Side-chain swaps in a nanobody against YgiN

The target is the quinol monooxygenase YgiN from Bartonella.

Target sequence: MIKVIAHFYIKPEFVEKTESLFKELVEKSRKEKGCISYELFEVQGDTGHMVFIETWKDKNALDAHSKTEHFVRIIDELTTMSYKEALVTVMTQKL

Starting nanobody, numbered sequentially rather than by an antibody scheme: QWQLVESGGGLVQAGGSLRLSCTASGFTVSKHIMGWYRQTAGNEREWVAFINRRGETNYADSVKGRFTISRDNAKNTVYLQMNSLKPEDTAVYYCAALQIAPGRKSWGQGTPVTVSS

Predicted starting complex, target first:
Amino acid sequence: MIKVIAHFYIKPEFVEKTESLFKELVEKSRKEKGCISYELFEVQGDTGHMVFIETWKDKNALDAHSKTEHFVRIIDELTTMSYKEALVTVMTQKL
Amino acid sequence: QWQLVESGGGLVQAGGSLRLSCTASGFTVSKHIMGWYRQTAGNEREWVAFINRRGETNYADSVKGRFTISRDNAKNTVYLQMNSLKPEDTAVYYCAALQIAPGRKSWGQGTPVTVSS
Repeated sequence: MIKVIAHFYIKPEFVEKTESLFKELVEKSRKEKGCISYELFEVQGDTGHMVFIETWKDKNALDAHSKTEHFVRIIDELTTMSYKEALVTVMTQKL
Repeated sequence: QWQLVESGGGLVQAGGSLRLSCTASGFTVSKHIMGWYRQTAGNEREWVAFINRRGETNYADSVKGRFTISRDNAKNTVYLQMNSLKPEDTAVYYCAALQIAPGRKSWGQGTPVTVSS
């Protein structure tokens, strides 16, 4: 099992504009083969700080996710509306 | 093998300009989010600019209006035009190709820039 925590830092003026992009990414990612769970959270008290919490069957499923049309397009758009670089941690289940 | 080679760094007076180049081999720059980063001694690398697959750009506040990221797809090269340089822009500049998931970057070796007052 692969766990992913991905932090995005959306400029405050773009938070409303990005809502549909985040929604589409979650909905389409949940339908991908090997996606076990895919959830988005906003950090309380930190406007625009969005956190994905993802679980993938294996590395191949995660690699395939990164090549999908919805991932490539939406990440490109989110990057142009962020005030700093995304922070992504990929973890292998140990126990 | 993916390779990135930065060039164009050097010593320049405050208020001056430099253009950094980053030439890629083993992959096509227009198929990736490309970025410039910089690092001063004892500090983490900090983001400077991104250019996405569609050619759209984003900049750190500290360089916005002074720096311009661009690319030449025919030369498989990304540029950083640095204008109105300040001593605080002194750093080693790195080019990167981003792979957001799985959270990896392919880095160049860096090109040093020194801005004297």

All structures and changes in binding described here are computed predictions, not laboratory measurements.

1. The first candidate carries L98R in CDR3 and is inferior by the score to the starting design. Leu98 only grazes the target's Glu85. An arginine might in principle pair with that acid, but this candidate cannot be placed reliably on the target, so its contacts offer no explanation. The starting design remains the template, the best design so far on which each swap is made.

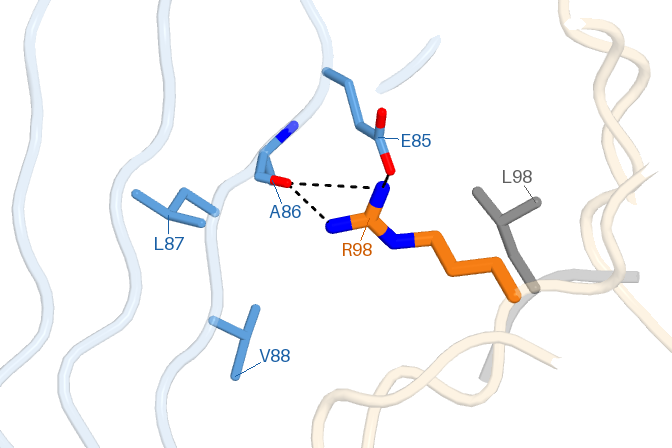
L98R beside target Glu85, Ala86, Leu87 and Val88, with the old side chain in gray, the new one in orange and the target's residues in blue. The close-ups each come from a single predicted structure, whose polar contacts are dashed; a bond that most other predictions lack is treated as absent in the text.

2. F50L, in CDR2, is predicted to stabilize the complex. Phe50 lies against the target's Thr79 and Glu85, whereas leucine keeps only the Thr79 contact. The binder's Trp47 also loses touch with target Lys84. Since the gain comes without new contacts, a smaller aliphatic side chain may simply fit better than a ring beside the charged Glu85. This candidate becomes the template.

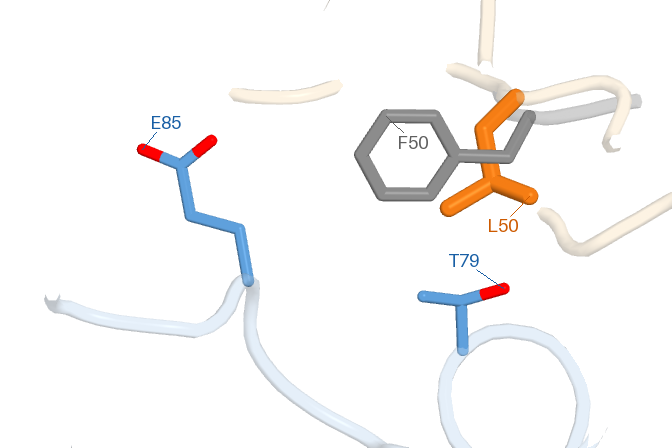
F50L with target Thr79 and Glu85.

3. The CDR3 swap I100Y leaves predicted binding about the same. Ile100 rests on the target's Phe71 and Ile75, while tyrosine keeps Phe71 and trades Ile75 for Ser66 and Val72. The binder gains contacts from Ile33 to target Thr79 and from Asn52 and Glu56 to target Thr80, but its Arg53 loses a salt bridge to target Asp76. Gains and losses may cancel, and the template keeps Ile100.

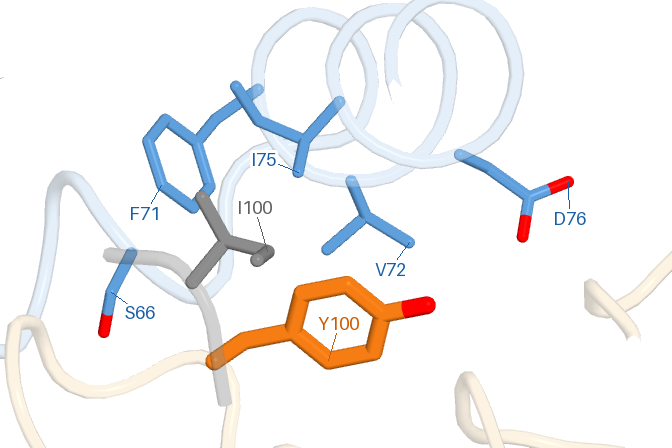
I100Y, with the old binder laid onto the new pose, near target Ser66, Phe71, Val72 and Ile75.

4. For T28A, in CDR1, the predicted effect is neutral. Neither threonine nor alanine makes a lasting contact with the target, so trimming this side chain probably takes nothing from the interface. The swap is not carried forward.

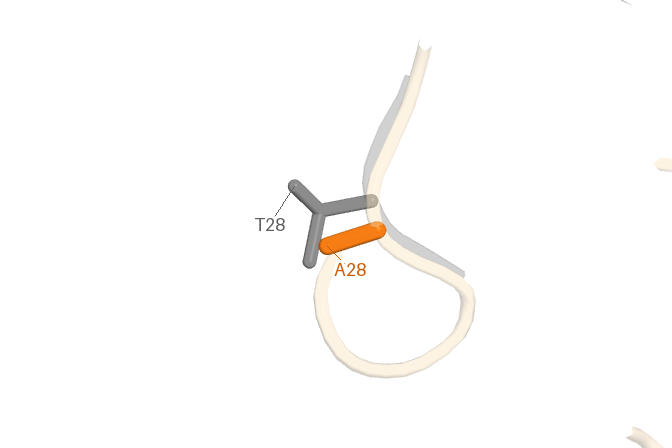
T28A, with no target residue close enough to be drawn.

5. N52K, in CDR2, is expected to hurt badly. Asn52 sits against the target's Asp76 and hydrogen-bonds to its backbone. With lysine, no dependable binding arrangement emerges. A positive charge looks attractive near an aspartate, but a long, flexible side chain is probably a poor substitute for a short amide that bonds to the main chain. Asn52 stays.

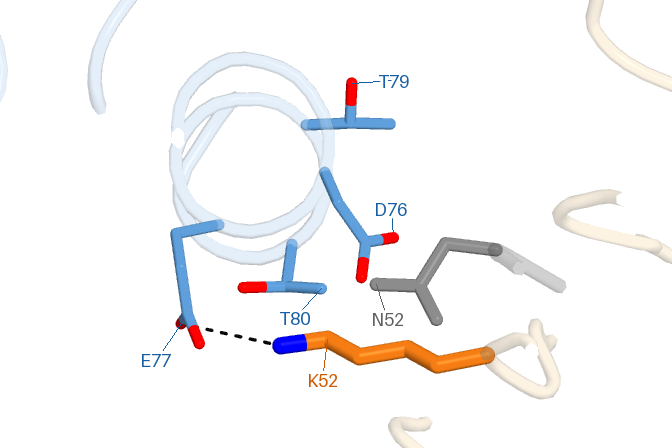
N52K near target Asp76, Glu77, Thr79 and Thr80.

6. With R53H in CDR2, the candidate is expected to be a stronger binder. Arg53 touches the target's Val72 and Asp76, and holds Asp76 through both a backbone hydrogen bond and a salt bridge. Histidine preserves the packing and the backbone bond, and replaces the salt bridge with a side-chain hydrogen bond. The binder's Trp47 also regains target Lys84. A compact ring may serve this spot on the helix with less flexibility to lose than arginine. His53 joins Leu50 in the template.

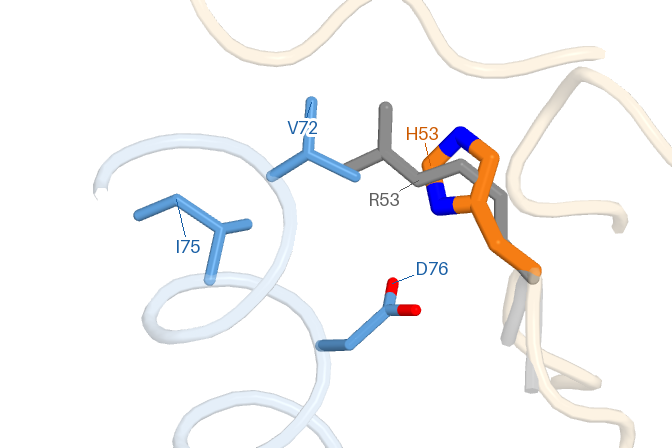
R53H with target Val72, Ile75 and Asp76.

7. N52K is tried again, now beside His53, and the predicted effect is strongly negative. The swap removes the amide that bonds to the backbone of target Asp76, and once more the binder's placement is too uncertain to read new contacts. Because lysine fares poorly with either arginine or histidine next door, repulsion from the binder's former Arg53 is unlikely to be the main cause. The template is unchanged.

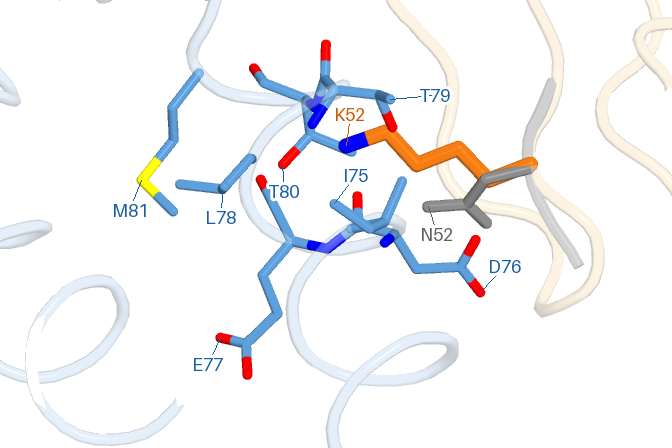
N52K, with the variant laid onto the earlier design's pose, alongside target residues Ile75 through Met81.

8. L50Y, in CDR2, is predicted to destabilize the complex greatly. Leu50 leans on the target's Thr79, and tyrosine gives up that contact for one with Glu85. Both aromatic residues seen at this position reach Glu85, and both do worse than leucine. This suggests that a ring crowds the acid, with tyrosine paying a further price for leaving Thr79. Leu50 is retained.

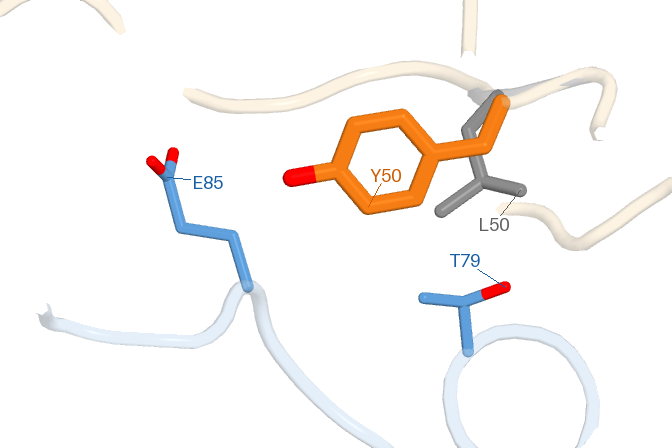
L50Y with target Thr79 and Glu85.

9. The candidate with P102F in CDR3 is far superior by the score. Pro102 only brushes the target's strand residues Val88 and Val90, whereas phenylalanine settles against Leu62 and Asp63 on a target helix. Elsewhere, the binder's Arg54 gains a salt bridge to target Asp76, and its Ile100 loses target Phe71. Burying the ring against Leu62 is a plausible source of the gain, although removing proline may also let the loop adjust. The template now carries Leu50, His53 and Phe102.

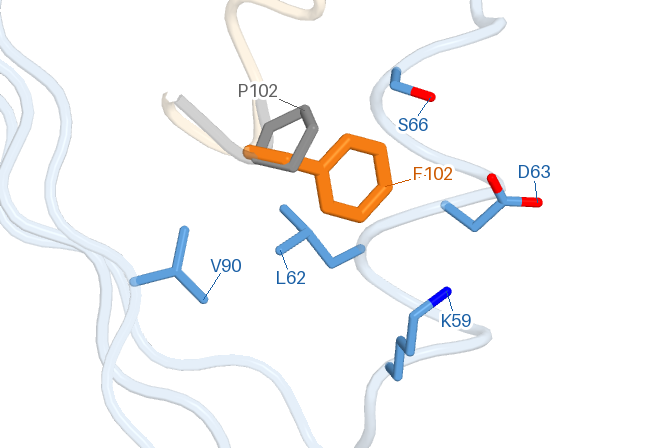
P102F among target Lys59, Leu62, Asp63, Ser66 and Val90.

10. N52S, in CDR2, is expected to give a weaker binder. Serine still touches target Asp76, but hydrogen-bonds to its side chain, where asparagine bonds to its backbone. The backbone of binder Arg54 gains a bond to Asp76, and binder Glu56 meets target Thr80, yet these do not make up the difference. The exact partner of a hydrogen bond seems to matter here, and serine may be too short to reach the original one. The template keeps Asn52.

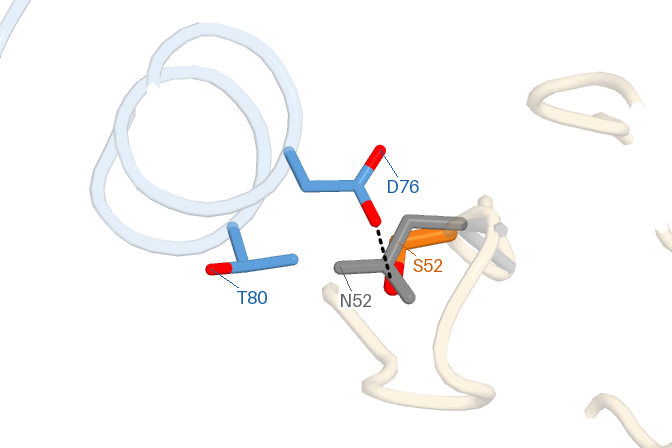
N52S with target Asp76 and Thr80.

11. G103H, in CDR3, has a large negative predicted effect. Gly103 scarcely reaches the target's Val88, while histidine lies against it and hydrogen-bonds to its backbone. Meanwhile the binder loses the contact from Trp47 to target Lys84 and the salt bridge from Arg54 to target Asp76. Glycine allows backbone shapes that other residues resist, so the local gain may come at the cost of a strained loop or a shifted binder. The swap is dropped.

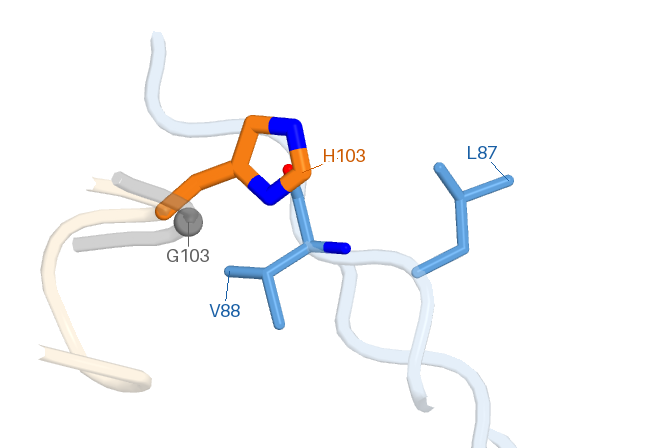
G103H beside target Leu87 and Val88.

12. N52Y, in CDR2, is far inferior by the score. Tyrosine spreads over the target's Asp76, Thr79 and Thr80 but lacks asparagine's hydrogen bond to the Asp76 backbone. Binder Leu50 and Trp47 lose target Thr79 and Lys84, respectively. Binder Arg54 exchanges its salt bridge to Asp76 for a backbone hydrogen bond and comes up against the target's Arg73, a like charge. The ring appears to disturb its neighbors as well as remove a useful bond, and Asn52 is kept.

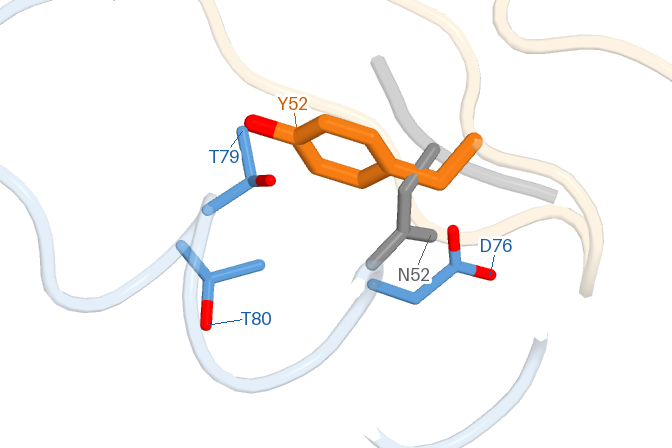
N52Y with target Asp76, Thr79 and Thr80.

13. The CDR3 swap A101F is expected to hurt severely. Ala101 nestles against the target's Ser66 and Phe71. Phenylalanine keeps both and adds Val4, Leu62 and His65, while the binder's Trp47 loses target Lys84. The extra contacts do not explain the decline, though one possibility is that the ring is too large to enter without unsettling the rest of the interface. Ala101 remains in the template.

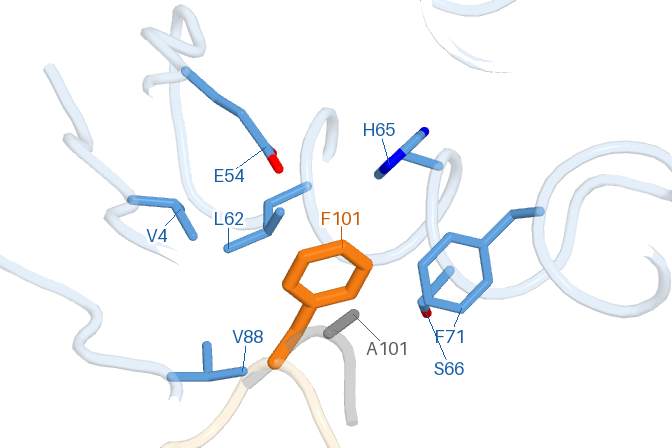
A101F among target Val4, Leu62, His65, Ser66 and Phe71.

14. G103I, in CDR3, is predicted to destabilize the complex sharply. Where glycine hardly meets target Val88, isoleucine engages both Val88 and Val90. Binder Phe102 picks up target Thr79 and Ala86, and binder Glu56 reaches target Thr80. However, the binder's Ile100 and Ala101 lose target Ile75 and Ser66, respectively, and its Arg54 loses the salt bridge to target Asp76. These shifts suggest that CDR3 rearranges to accommodate the side chain. As with histidine, bulk seems costly here, so Gly103 stays.

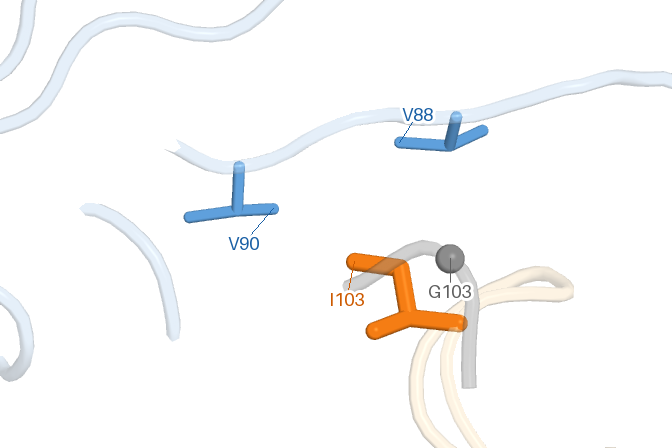
G103I beside target Val88 and Val90.

15. With R54K in CDR2, the candidate is about level with the template by the score. Arg54 forms a salt bridge with target Asp76, whereas lysine makes only glancing contact. The bridge therefore seems to contribute little, perhaps because a nearby positive charge serves about as well. The template keeps Arg54.

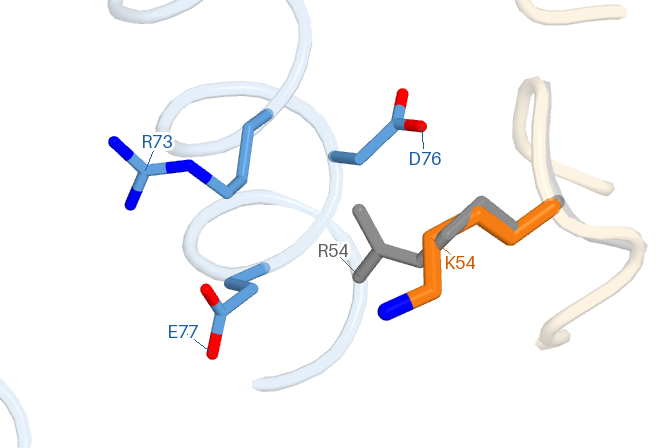
R54K near target Arg73, Asp76 and Glu77.

16. A101D, in CDR3, is expected to make a much weaker binder. Aspartate touches the same target residues as alanine, Ser66 and Phe71, so the contacts alone do not account for the result. A carboxylate is costly to strip of water beside an aromatic ring, and it gains no salt bridge in return. Together with A101F, this points to a site suited to a small, uncharged residue. The swap is not adopted.

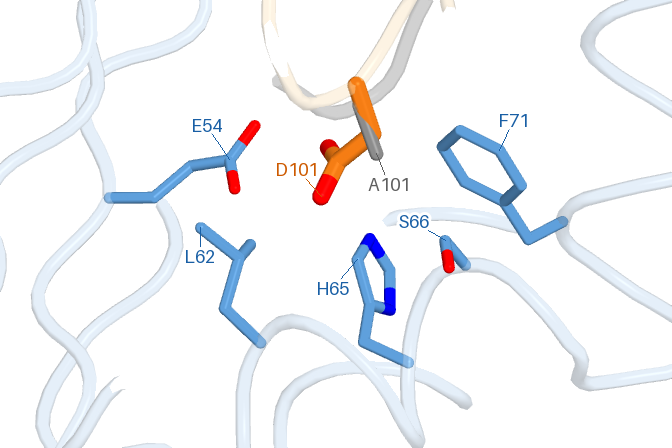
A101D among target Glu54, Leu62, His65, Ser66 and Phe71.

17. For N58Y, in CDR2, the predicted effect is strongly negative. Asn58 hydrogen-bonds to the target's Lys11 and to the backbone of Thr79 and Ser82, while resting on Thr80. Tyrosine keeps only the Thr80 contact. Binder Ile100 regains target Phe71, but binder Trp47 and Leu50 lose target Lys84 and Thr79, and binder Asn52 loses its bond to the backbone of target Asp76. The small amide, able to both donate and accept hydrogen bonds, probably anchors this whole region. The template is unchanged.

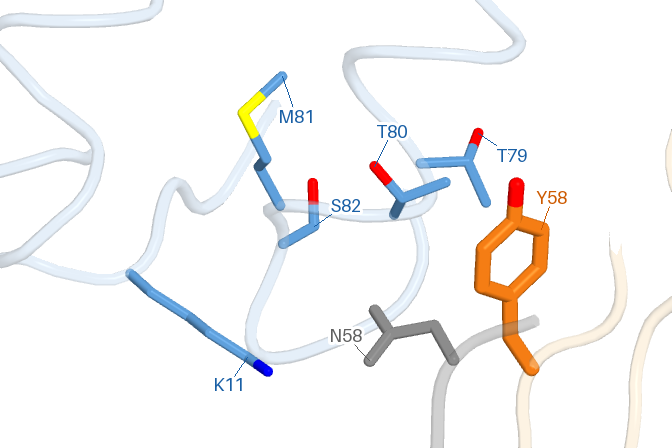
N58Y with target Lys11, Thr79, Thr80, Met81 and Ser82.

The best design overall is candidate 9, which combines F50L, R53H and P102F. It is predicted to bind far better than the starting nanobody, and its interface is modelled with confidence.

Final sequence: QWQLVESGGGLVQAGGSLRLSCTASGFTVSKHIMGWYRQTAGNEREWVALINHRGETNYADSVKGRFTISRDNAKNTVYLQMNSLKPEDTAVYYCAALQIAFGRKSWGQGTPVTVSS

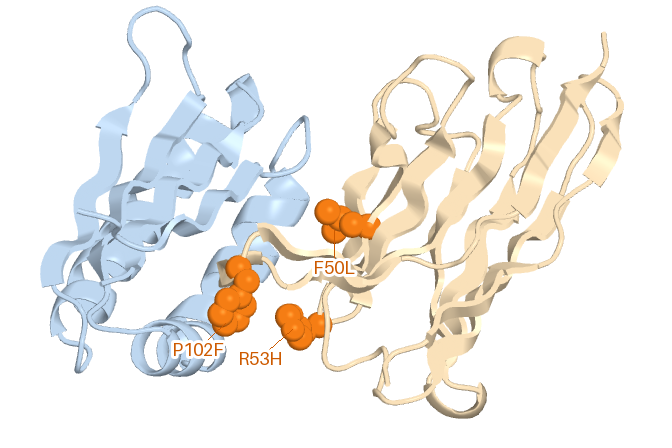
The whole final complex, with the target in pale blue, the binder in pale orange and the side chains changed by F50L, R53H and P102F as orange spheres.

Along the target's helical stretch from Val72 to Thr80, the predictions favor compact CDR2 side chains with well-placed hydrogen bonds. The binder's Asn52 and Asn58 both bond to the target's backbone, and every replacement tried for them is expected to hurt. Position 53 does better with histidine than arginine against target Val72 and Asp76, and position 50 does better with leucine than an aromatic ring beside target Thr79. Position 54 accepts either arginine or lysine.

In CDR3, the predictions favor bulk at one particular place: phenylalanine at 102, against target Leu62 and Asp63, gives the largest gain. Its neighbors do best small, with alanine at 101 facing target Ser66 and Phe71, and glycine at 103. Position 100 tolerates isoleucine or tyrosine. The binder's Tyr37, Trp47 and Lys105 complete the modelled interface around target Lys84 and Glu85, though no swap tests them.

The predictions argue against large side chains at binder positions 52, 58, 101 and 103, an aromatic ring at 50, and the charged residues tried at 52, 98 and 101. On this target, added contacts are a poor guide by themselves, especially when they displace a hydrogen bond to the backbone or loosen the fit elsewhere.